Substitutions in an antibody Fv against a DUF192 protein

A loop glycine is the most distinctive residue of this site on a DUF192 domain-containing protein from Actinomycetota. Having no side chain, it lets a binder come right up to its backbone. All structures and binding effects described here are predicted by computation, and none is measured in a laboratory.

Target sequence: MRDLVSIAAAEVPATRGARRKGLLGRDGIEGAFVIKPCRQVHTVGMKFAIDVAFCDRTGLVVHSATLKPGRLSRLVMRSSLAIEAEAGSFKSWGLAIGDVIEVRS

Starting Fv: VH: EVQLVQSGAEVKKPGSSVKVSCKASGYTFSSYIISWVRQAPGQGLEWMGEITPKYDITYYAQKFQGRVTITADESTSTAYMELSSLRSEDTAVYYCARTRSLAYPLDYWGQGTLVTVSS VL: NFMLTQPHSVSESPGKTVTISCTRSSGSIESTLYQWYQQRPGSAPTTVIYRDSNRPSGVPDRFSGSIDSSSNSASLTISGLKTEDEADYYCQSFDVDLRAVVFGGGTKLTVL

A model of the two together, with the target as the first chain:
């Protein structure tokens, strides 16, 4: 079990609007952006590619993908949150499917 | 030093149950998953299930669903696996092993517990 | 809900190189990570490769792990074979949907 804050700085927006808008219009992000609840993400209107991880209620990473701008992820029914980062970040952090992640706010 | 020490060998009759213990030491028990893996004589490794002691969350292999119960006692740093309705095919060495998560290896194993099911 | 298939046995001479395959029956090999275990007779397994290609401390660098997407397989390669490498080897991955550990069937390595 790994605390996300120990891996990277995490941004956890409080509102539905902030959760969706938070990366739109940015040129990049230096840490993690956490969307909770979340079962699906898209990159329509984004300026950079992202890595996304979907975690279930226990923090288990059940799906991960890299999305170029203008894409839609699959719907991950078991997901309770998503972790977004600039593409390549998850490899750098050693974050993969099957990891168990805690997110502290 | 991390250790997992299991209870001793058992001989059981068909239809009975067995409960194997696994006492952990040398690490923070609640921070790791405990898995149970068995190996029949001359056969491969077969995963039975796991427990996350911190959250008391269990998952079982479909083959054993309904027959296996895995529990943990944080106060004694001990995990237990109980297998019911024993058959001769359940004769095997039963291991406990720990891991950080599903994506990490089973890094420390108990010594194994031989369970023999015979008439 | 997939299986991992290994050859039942492999053999090779001391000093040579052997590769043990672990083929995934469904879904991409790249969707999860792979561990490799060595088991000597009468002992519990020990980890020789984890998360595809990492070696635990104390495992010689003649052990390496790799992934081949074209054959949908993981591989353990042992170079400079020694007689002490004679053991059973298991690959292992996991199914996140079932939250289950999946073992390959095991490979008996004989060093002759």
């Amino acid at each position: 079990m790994r605390d996300l804050v120990s891996i990277a700085a995490a941004e956890v927006p409080a509102t539905r609007g902030a959760r969706r808008k938070g990366l739109l219009g940015r040129d990049g992000i230096e840490g993690a952006f956490v969307i909770k609840p979340c079962r699906q993400v898209h990159t329509v209107g984004m300026k950079f590619a992202i890595d996304v991880a979907f975690c279930d209620r226990t923090g288990l990473v059940v799906h991960s993908a890299t999305l170029k701008p203008g894409r839609l992820s699959r719907l991950v029914m078991r997901s309770s949150l998503a972790i977004e980062a600039e593409a390549g970040s998850f490899k750098s952090w050693g974050l993969a499917i099957g990891d168990v992640i805690e997110v502290r706010s | 030093e991390v250790q997992l020490v299991q209870s001793g060998a058992e001989v059981k009759k068909p239809g009975s149950s067995v409960k194997v213990s696994c006492k952990a030491s040398g690490y923070t028990f609640s921070s790791y998953i405990i898995s149970w893996v068995r190996q029949a004589p001359g056969q491969g490794l077969e995963w039975m299930g796991e427990i996350t002691p911190k959250y008391d969350i269990t998952y079982y292999a479909q083959k054993f669903q309904g027959r296996v119960t895995i529990t943990a006692d944080e106060s004694t740093s001990t995990a237990y696996m109980e297998l019911s309705s024993l058959r001769s095919e359940d004769t095997a060495v039963y291991y406990c092993a720990r891991t950080r998560s599903l994506a990490y290896p089973l890094d420390y194993w108990g010594q194994g517990t031989l369970v023999t099911v015979s008439s | 809900n997939f299986m991992l298939t290994q050859p039942h046995s492999v053999s090779e001479s001391p000093g040579k190189t052997v590769t043990i395959s672990c083929t995934r029956s469904s879904g991409s090999i790249e969707s999860t990570l792979y561990q490799w275990y060595q088991q000597r007779p009468g002992s519990a397994p020990t980890t020789v490769i984890y998360r595809d290609s990492n070696r635990p401390s104390g495992v010689p660098d003649r052990f390496s792990g790799s992934i081949d997407s074209s054959s949908n397989s993981a591989s353990l390669t042992i170079s400079g074979l020694k007689t002490e490498d004679e053991a059973d080897y298991y690959c292992q991955s996991f199914d996140v949907d079932l939250r289950a550990v999946v073992f390959g069937g095991g490979t008996k390595l004989t060093v002759l």

HC and LC denote the binder's heavy and light chains, each numbered sequentially. At the start, HC S101, L102 and A103 in CDR-H3 all hydrogen-bond to the backbone of that glycine, target G98. Each design is made from, and compared with, the best one so far, called the template.

1. Is the design with LC F to M at position 94 a better binder than the template? Result: No, it is predicted to be poorer. In CDR-L3, F94 rests against target I97 and G98, whereas the methionine design has no reliable pose. A flexible chain probably covers this patch less well than a flat ring.

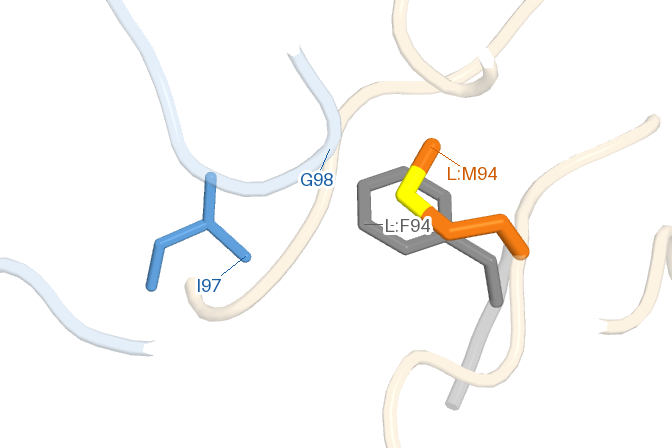
LC F to M at position 94 beside target I97 and G98, with the old side chain gray, the new one orange and target residues blue. In every panel, a dashed line is a polar contact in that particular model; the description keeps to bonds found in a majority of the models.

2. Do HC Y to D at position 59 and HC A to G at position 103 improve complementarity? Result: No, predicted binding worsens greatly. HC Y59 in CDR-H2 has no lasting target contact, while HC A103 both touches and hydrogen-bonds to target G98. The new design cannot be placed with confidence. Glycine may loosen the loop, but the two effects cannot be separated.

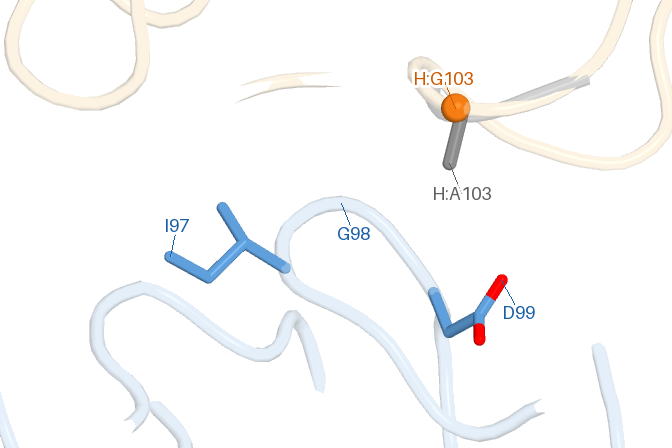
HC A to G at position 103, laid onto the template's pose, with target I97, G98 and D99.

3. If we make HC A to N at position 103, do we lose affinity? Result: Yes, predicted affinity falls sharply. Alanine fits closely against target G98, and with asparagine no dependable pose emerges. A larger, polar side chain plausibly lacks room where the two backbones meet.

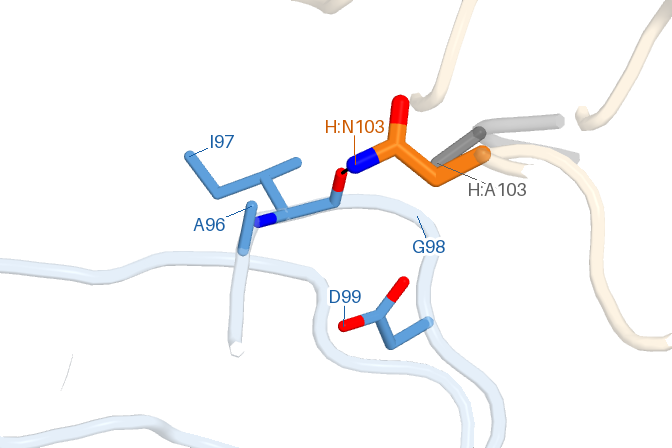
HC A to N at position 103, with target A96 through D99.

4. Does LC S to T at position 53 improve or worsen binding? Result: Neither; it looks neutral in the prediction. Neither residue at this CDR-L2 position steadily touches the target, so the extra methyl group seems to have nothing to engage. Elsewhere, HC K54 loses its contact with target M1. The template stays.

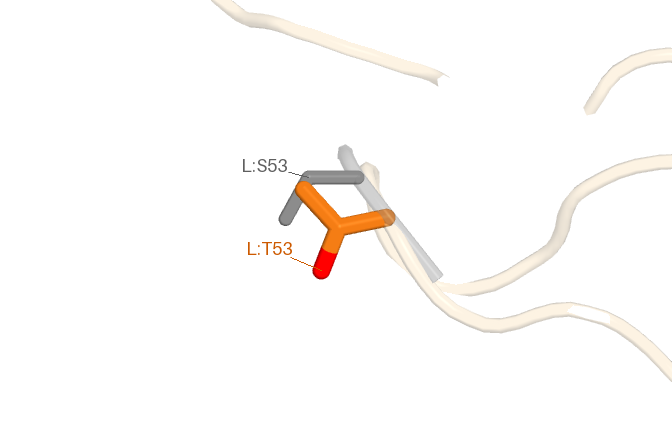
LC S to T at position 53, with no target residue near enough to draw.

5. Would HC S to Y at position 101 with LC R to Y at position 51 make the Fv bind any differently? Result: Yes, it is expected to bind far more weakly. HC S101 bonds to target G98 and lies against D99 and V100. LC R51, in CDR-L2, hydrogen-bonds to the target's G94 backbone and forms a salt bridge with D99. With two tyrosines the pose is uncertain. Crowding, loss of charge or both could be responsible.

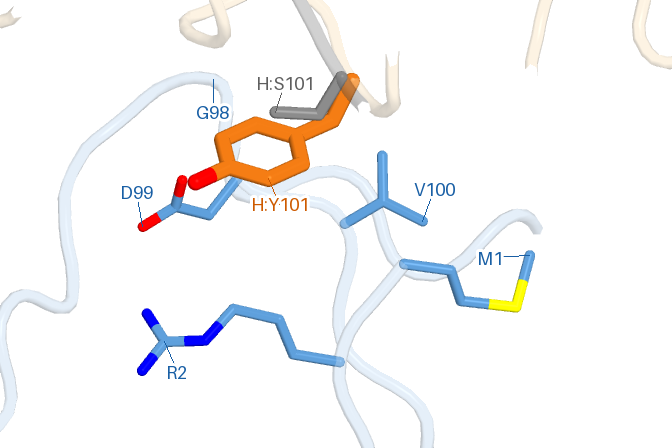
HC S to Y at position 101, laid onto the template's pose, with target M1, R2 and G98 through V100.

6. Does HC Y to Q at position 55 confer improved recognition? Result: No; computed recognition is essentially unaffected. This CDR-H2 tyrosine leans on target M1, while glutamine finds no steady partner. Also lost are the backbone bond from HC R100 to target M1 and the salt bridges from HC K54 to target E102 and LC R99 to target D56. These contacts appear dispensable here, and the template is unchanged.

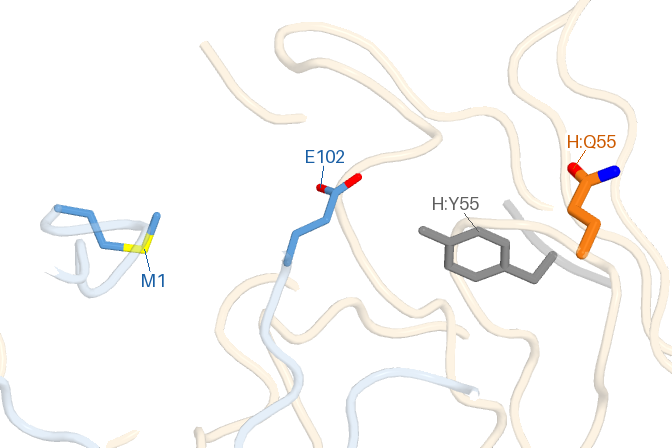
HC Y to Q at position 55, with target M1 and E102.

7. Is the design with LC R to Y at position 51 and LC R to K at position 99 a better binder? Result: No, it is predicted to be much poorer. LC R51 holds target G94 and D99, while LC R99 in CDR-L3 pairs with target D56, hydrogen-bonds to T58 and touches L60. No convincing pose remains. Sharing a substitution with design 5 casts suspicion on LC position 51, though neither design isolates it.

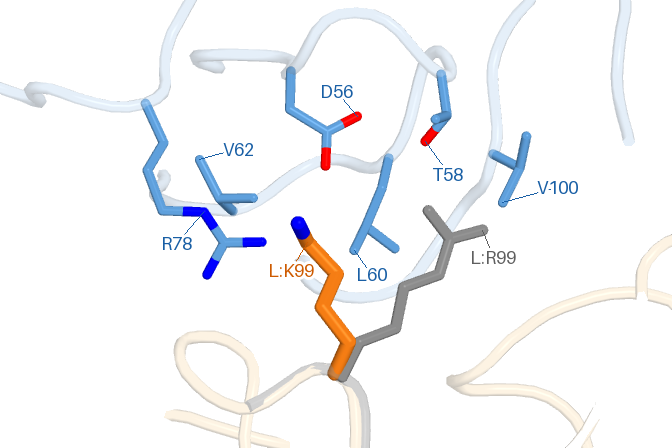
LC R to K at position 99, laid onto the template's pose, with target residues including D56, T58 and L60.

8. Does LC F to E at position 94 improve complementarity? Result: No, modelled binding becomes much worse. The ring covering target I97 and G98 is gone, and the Fv finds no clear placement. Burying a charge against a nonpolar patch is costly, which may explain why glutamate does more harm than methionine.

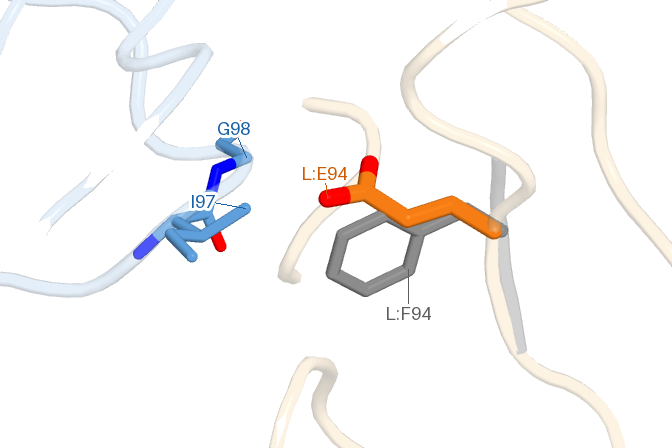
LC F to E at position 94, laid onto the template's pose, with target I97 and G98.

9. If we make LC V to I at position 96, do we lose affinity? Result: No, we are predicted to gain it. This CDR-L3 valine touches target I97 and makes a backbone hydrogen bond to target R78. Isoleucine lacks that bond here but reaches target L60 and V62 as well as I97, so its extra carbon probably fills out a hydrophobic patch. The gain comes although HC K54 and R100 let go of target M1, and HC L102 of target L60. This design becomes the template.

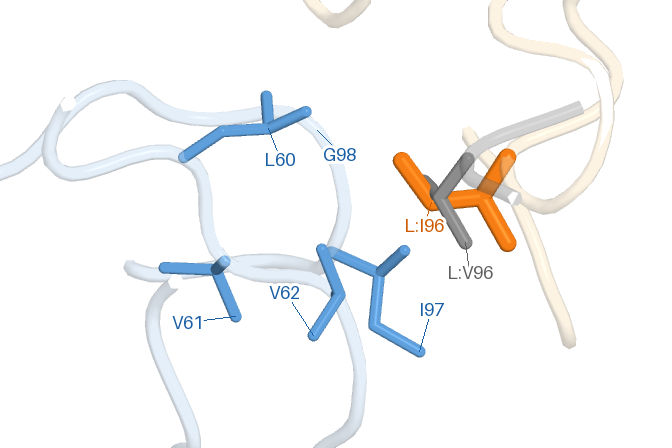
LC V to I at position 96, with target L60, V61, V62, I97 and G98.

10. Can you tell whether HC Y to E at position 55 improves or worsens binding? Result: It worsens predicted binding. In the current template the tyrosine rests on target T58, which glutamate only grazes. HC S101 also loses contact with target D99, and LC R99 its salt bridge with target D56. Since glutamine is tolerated, albeit on the earlier template, the negative charge is a likelier cause than the missing ring.

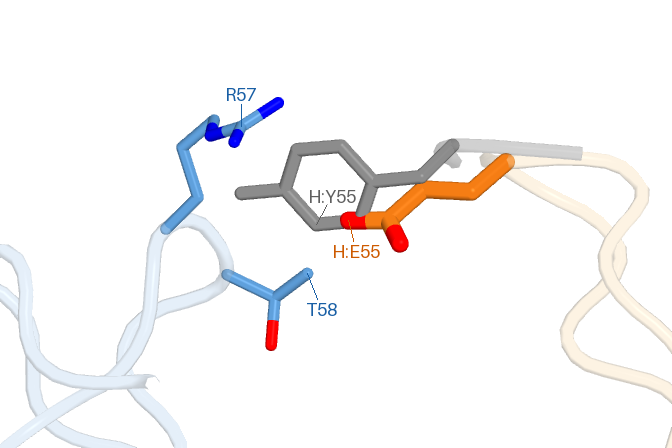
HC Y to E at position 55, with target R57 and T58.

11. Would LC R to I at position 99 make the Fv bind any differently? Result: No, it is expected to bind about as well. Arginine pairs with target D56 and lies on L60, but also sits near the positive target R78. Isoleucine merely brushes L60 and R78, while HC L102 gains packing against target G98. Relief from repulsion may offset the lost salt bridge. The template keeps arginine.

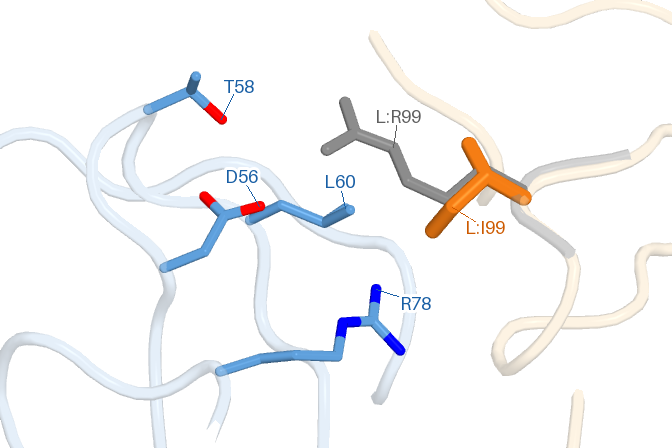
LC R to I at position 99, with target D56, T58, L60 and R78.

12. Does LC R to K at position 51 confer improved recognition? Result: No, predicted recognition worsens greatly. Lysine keeps both the hydrogen bond to target G94 and the salt bridge with target D99, and HC R100 even gains a contact with target L4. The contacts therefore do not explain the loss. Perhaps arginine's broad, flat guanidinium group joins the two partners with better geometry.

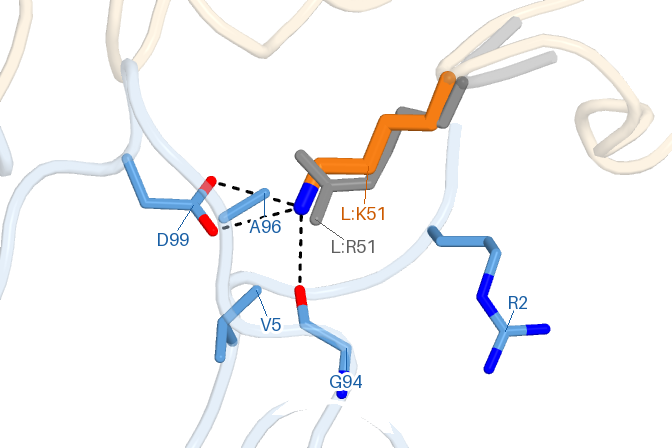
LC R to K at position 51, with target R2, V5, G94, A96 and D99.

13. Is the design with HC S to N at position 30 and HC Y to R at position 104 a better binder? Result: Yes, it is predicted to be better. HC position 30, in CDR-H1, has no steady contact before or after. In CDR-H3, a tyrosine that skims target D99 gives way to an arginine that pairs with target D3. HC R100 gains a salt bridge with target E102 and HC L102 regains target L60, while LC L33 leaves target A96. The arginine seems the likelier contributor, but it is not tested alone. Both substitutions enter the template.

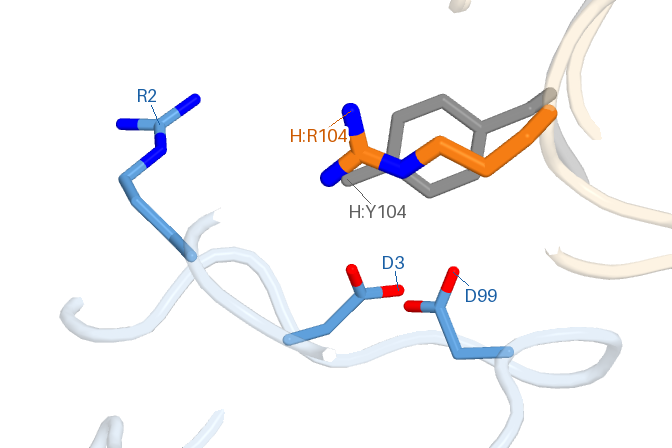
HC Y to R at position 104, with target R2, D3 and D99.

14. Does HC I to T at position 57 improve complementarity? Result: No, computed binding is about the same. This CDR-H2 isoleucine lies against target R57, whereas the smaller, polar threonine hardly reaches target R57 and T58. That packing apparently contributes little. The template keeps isoleucine.

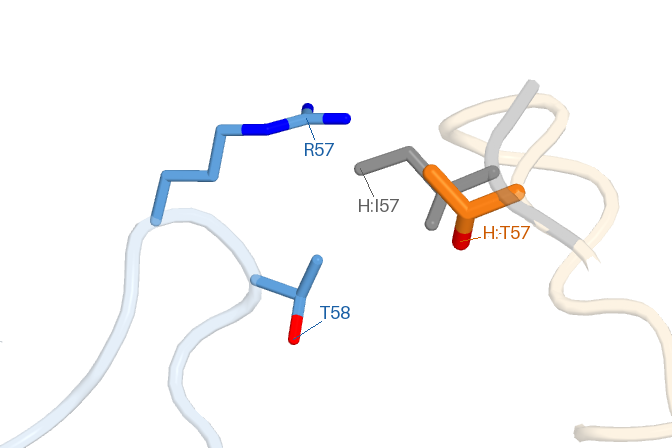
HC I to T at position 57, with target R57 and T58.

15. If we make LC D to E at position 97, do we lose affinity? Result: No, predicted affinity is kept. Aspartate in CDR-L3 scarcely meets target R78, while the longer glutamate forms a salt bridge with it, and LC L33 returns to target A96. The new ion pair may only just repay the cost of shedding water and immobilizing a longer chain. The substitution is not carried forward.

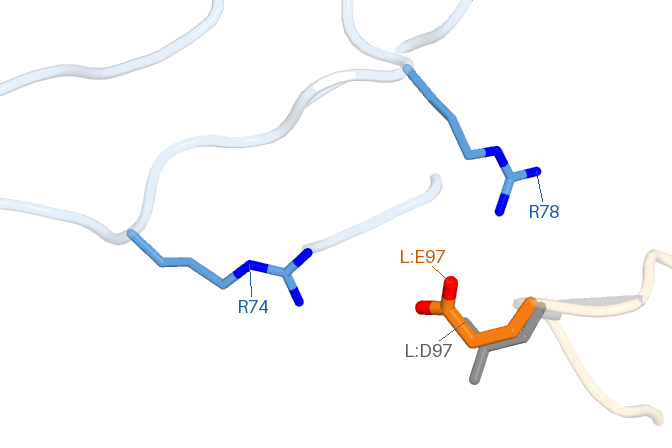
LC D to E at position 97, with target R74 and R78.

16. Does HC T to L at position 52 improve or worsen binding? Result: It improves predicted binding. Threonine at this CDR-H2 position makes no lasting contact, but leucine settles against target T58. The longer nonpolar side chain probably closes a gap, and no other contact is lost. This design becomes the template.

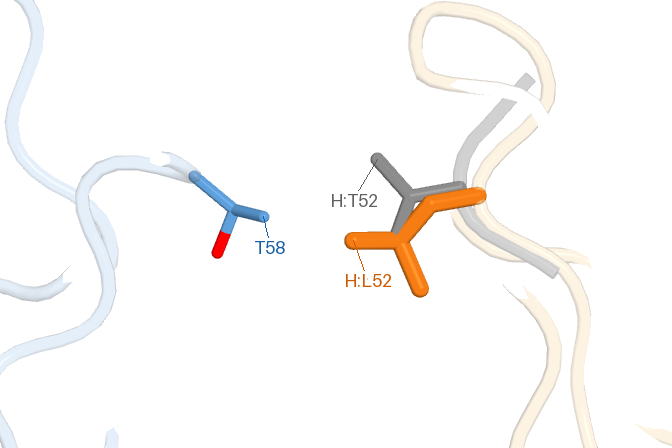
HC T to L at position 52, with target T58.

17. Would HC A to Q at position 103 with LC D to Q at position 97 make the Fv bind any differently? Result: Yes, it is expected to bind far more weakly. HC A103 bonds to target G98 and nestles against G98 and D99, while LC D97 is only just in reach of target R78. The new pose is unreliable. Crowding at HC position 103 would agree with design 3, although the LC substitution may contribute.

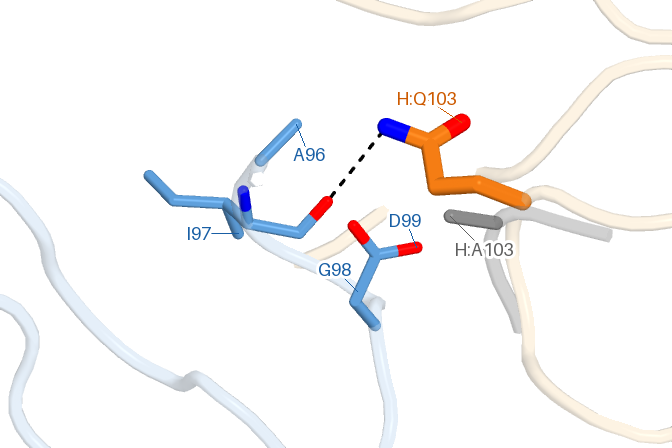
HC A to Q at position 103, with target A96 through D99.

The best overall is design 16, which has a confidently modelled interface and is predicted to bind far better than the start. It carries LC V to I at position 96, together with HC S to N at position 30, T to L at position 52 and Y to R at position 104.

Final Fv: VH: EVQLVQSGAEVKKPGSSVKVSCKASGYTFNSYIISWVRQAPGQGLEWMGEILPKYDITYYAQKFQGRVTITADESTSTAYMELSSLRSEDTAVYYCARTRSLARPLDYWGQGTLVTVSS VL: NFMLTQPHSVSESPGKTVTISCTRSSGSIESTLYQWYQQRPGSAPTTVIYRDSNRPSGVPDRFSGSIDSSSNSASLTISGLKTEDEADYYCQSFDIDLRAVVFGGGTKLTVL

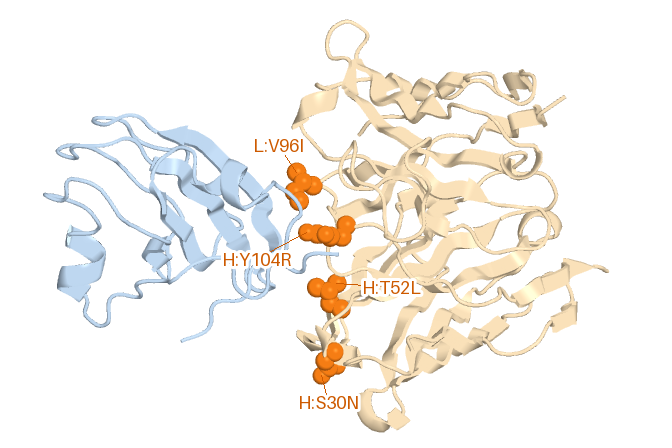
The whole final complex, with the target pale blue, the binder pale orange and side chains that differ from the start as orange spheres.

The predictions favor a binder that fits closely around target G98. HC S101, L102 and A103 supply the hydrogen bonds to its backbone. Alanine is preferred at HC position 103, where every design that replaces it fares far worse, though only asparagine is tested alone. Keeping HC S101 small also looks prudent. LC position 94 favors an aromatic ring over target I97 and G98, and LC position 51 favors arginine specifically, facing target G94 and D99.

Around this core, the predictions reward longer nonpolar side chains: isoleucine at LC position 96 against target L60, V62 and I97, and leucine at HC position 52 against target T58. Arginine at HC position 104 is supported only as part of a pair, and in the final model it lies against target R2 and bonds to its backbone, despite their like charges, instead of pairing with D3. HC position 57 and LC positions 53, 97 and 99 tolerate the single substitutions tried, so gaining or losing a salt bridge need not change predicted binding. The things to avoid are added bulk where CDR-H3 meets the target backbone, methionine or glutamate at LC position 94, glutamate at HC position 55, and replacement of LC R51, even by lysine.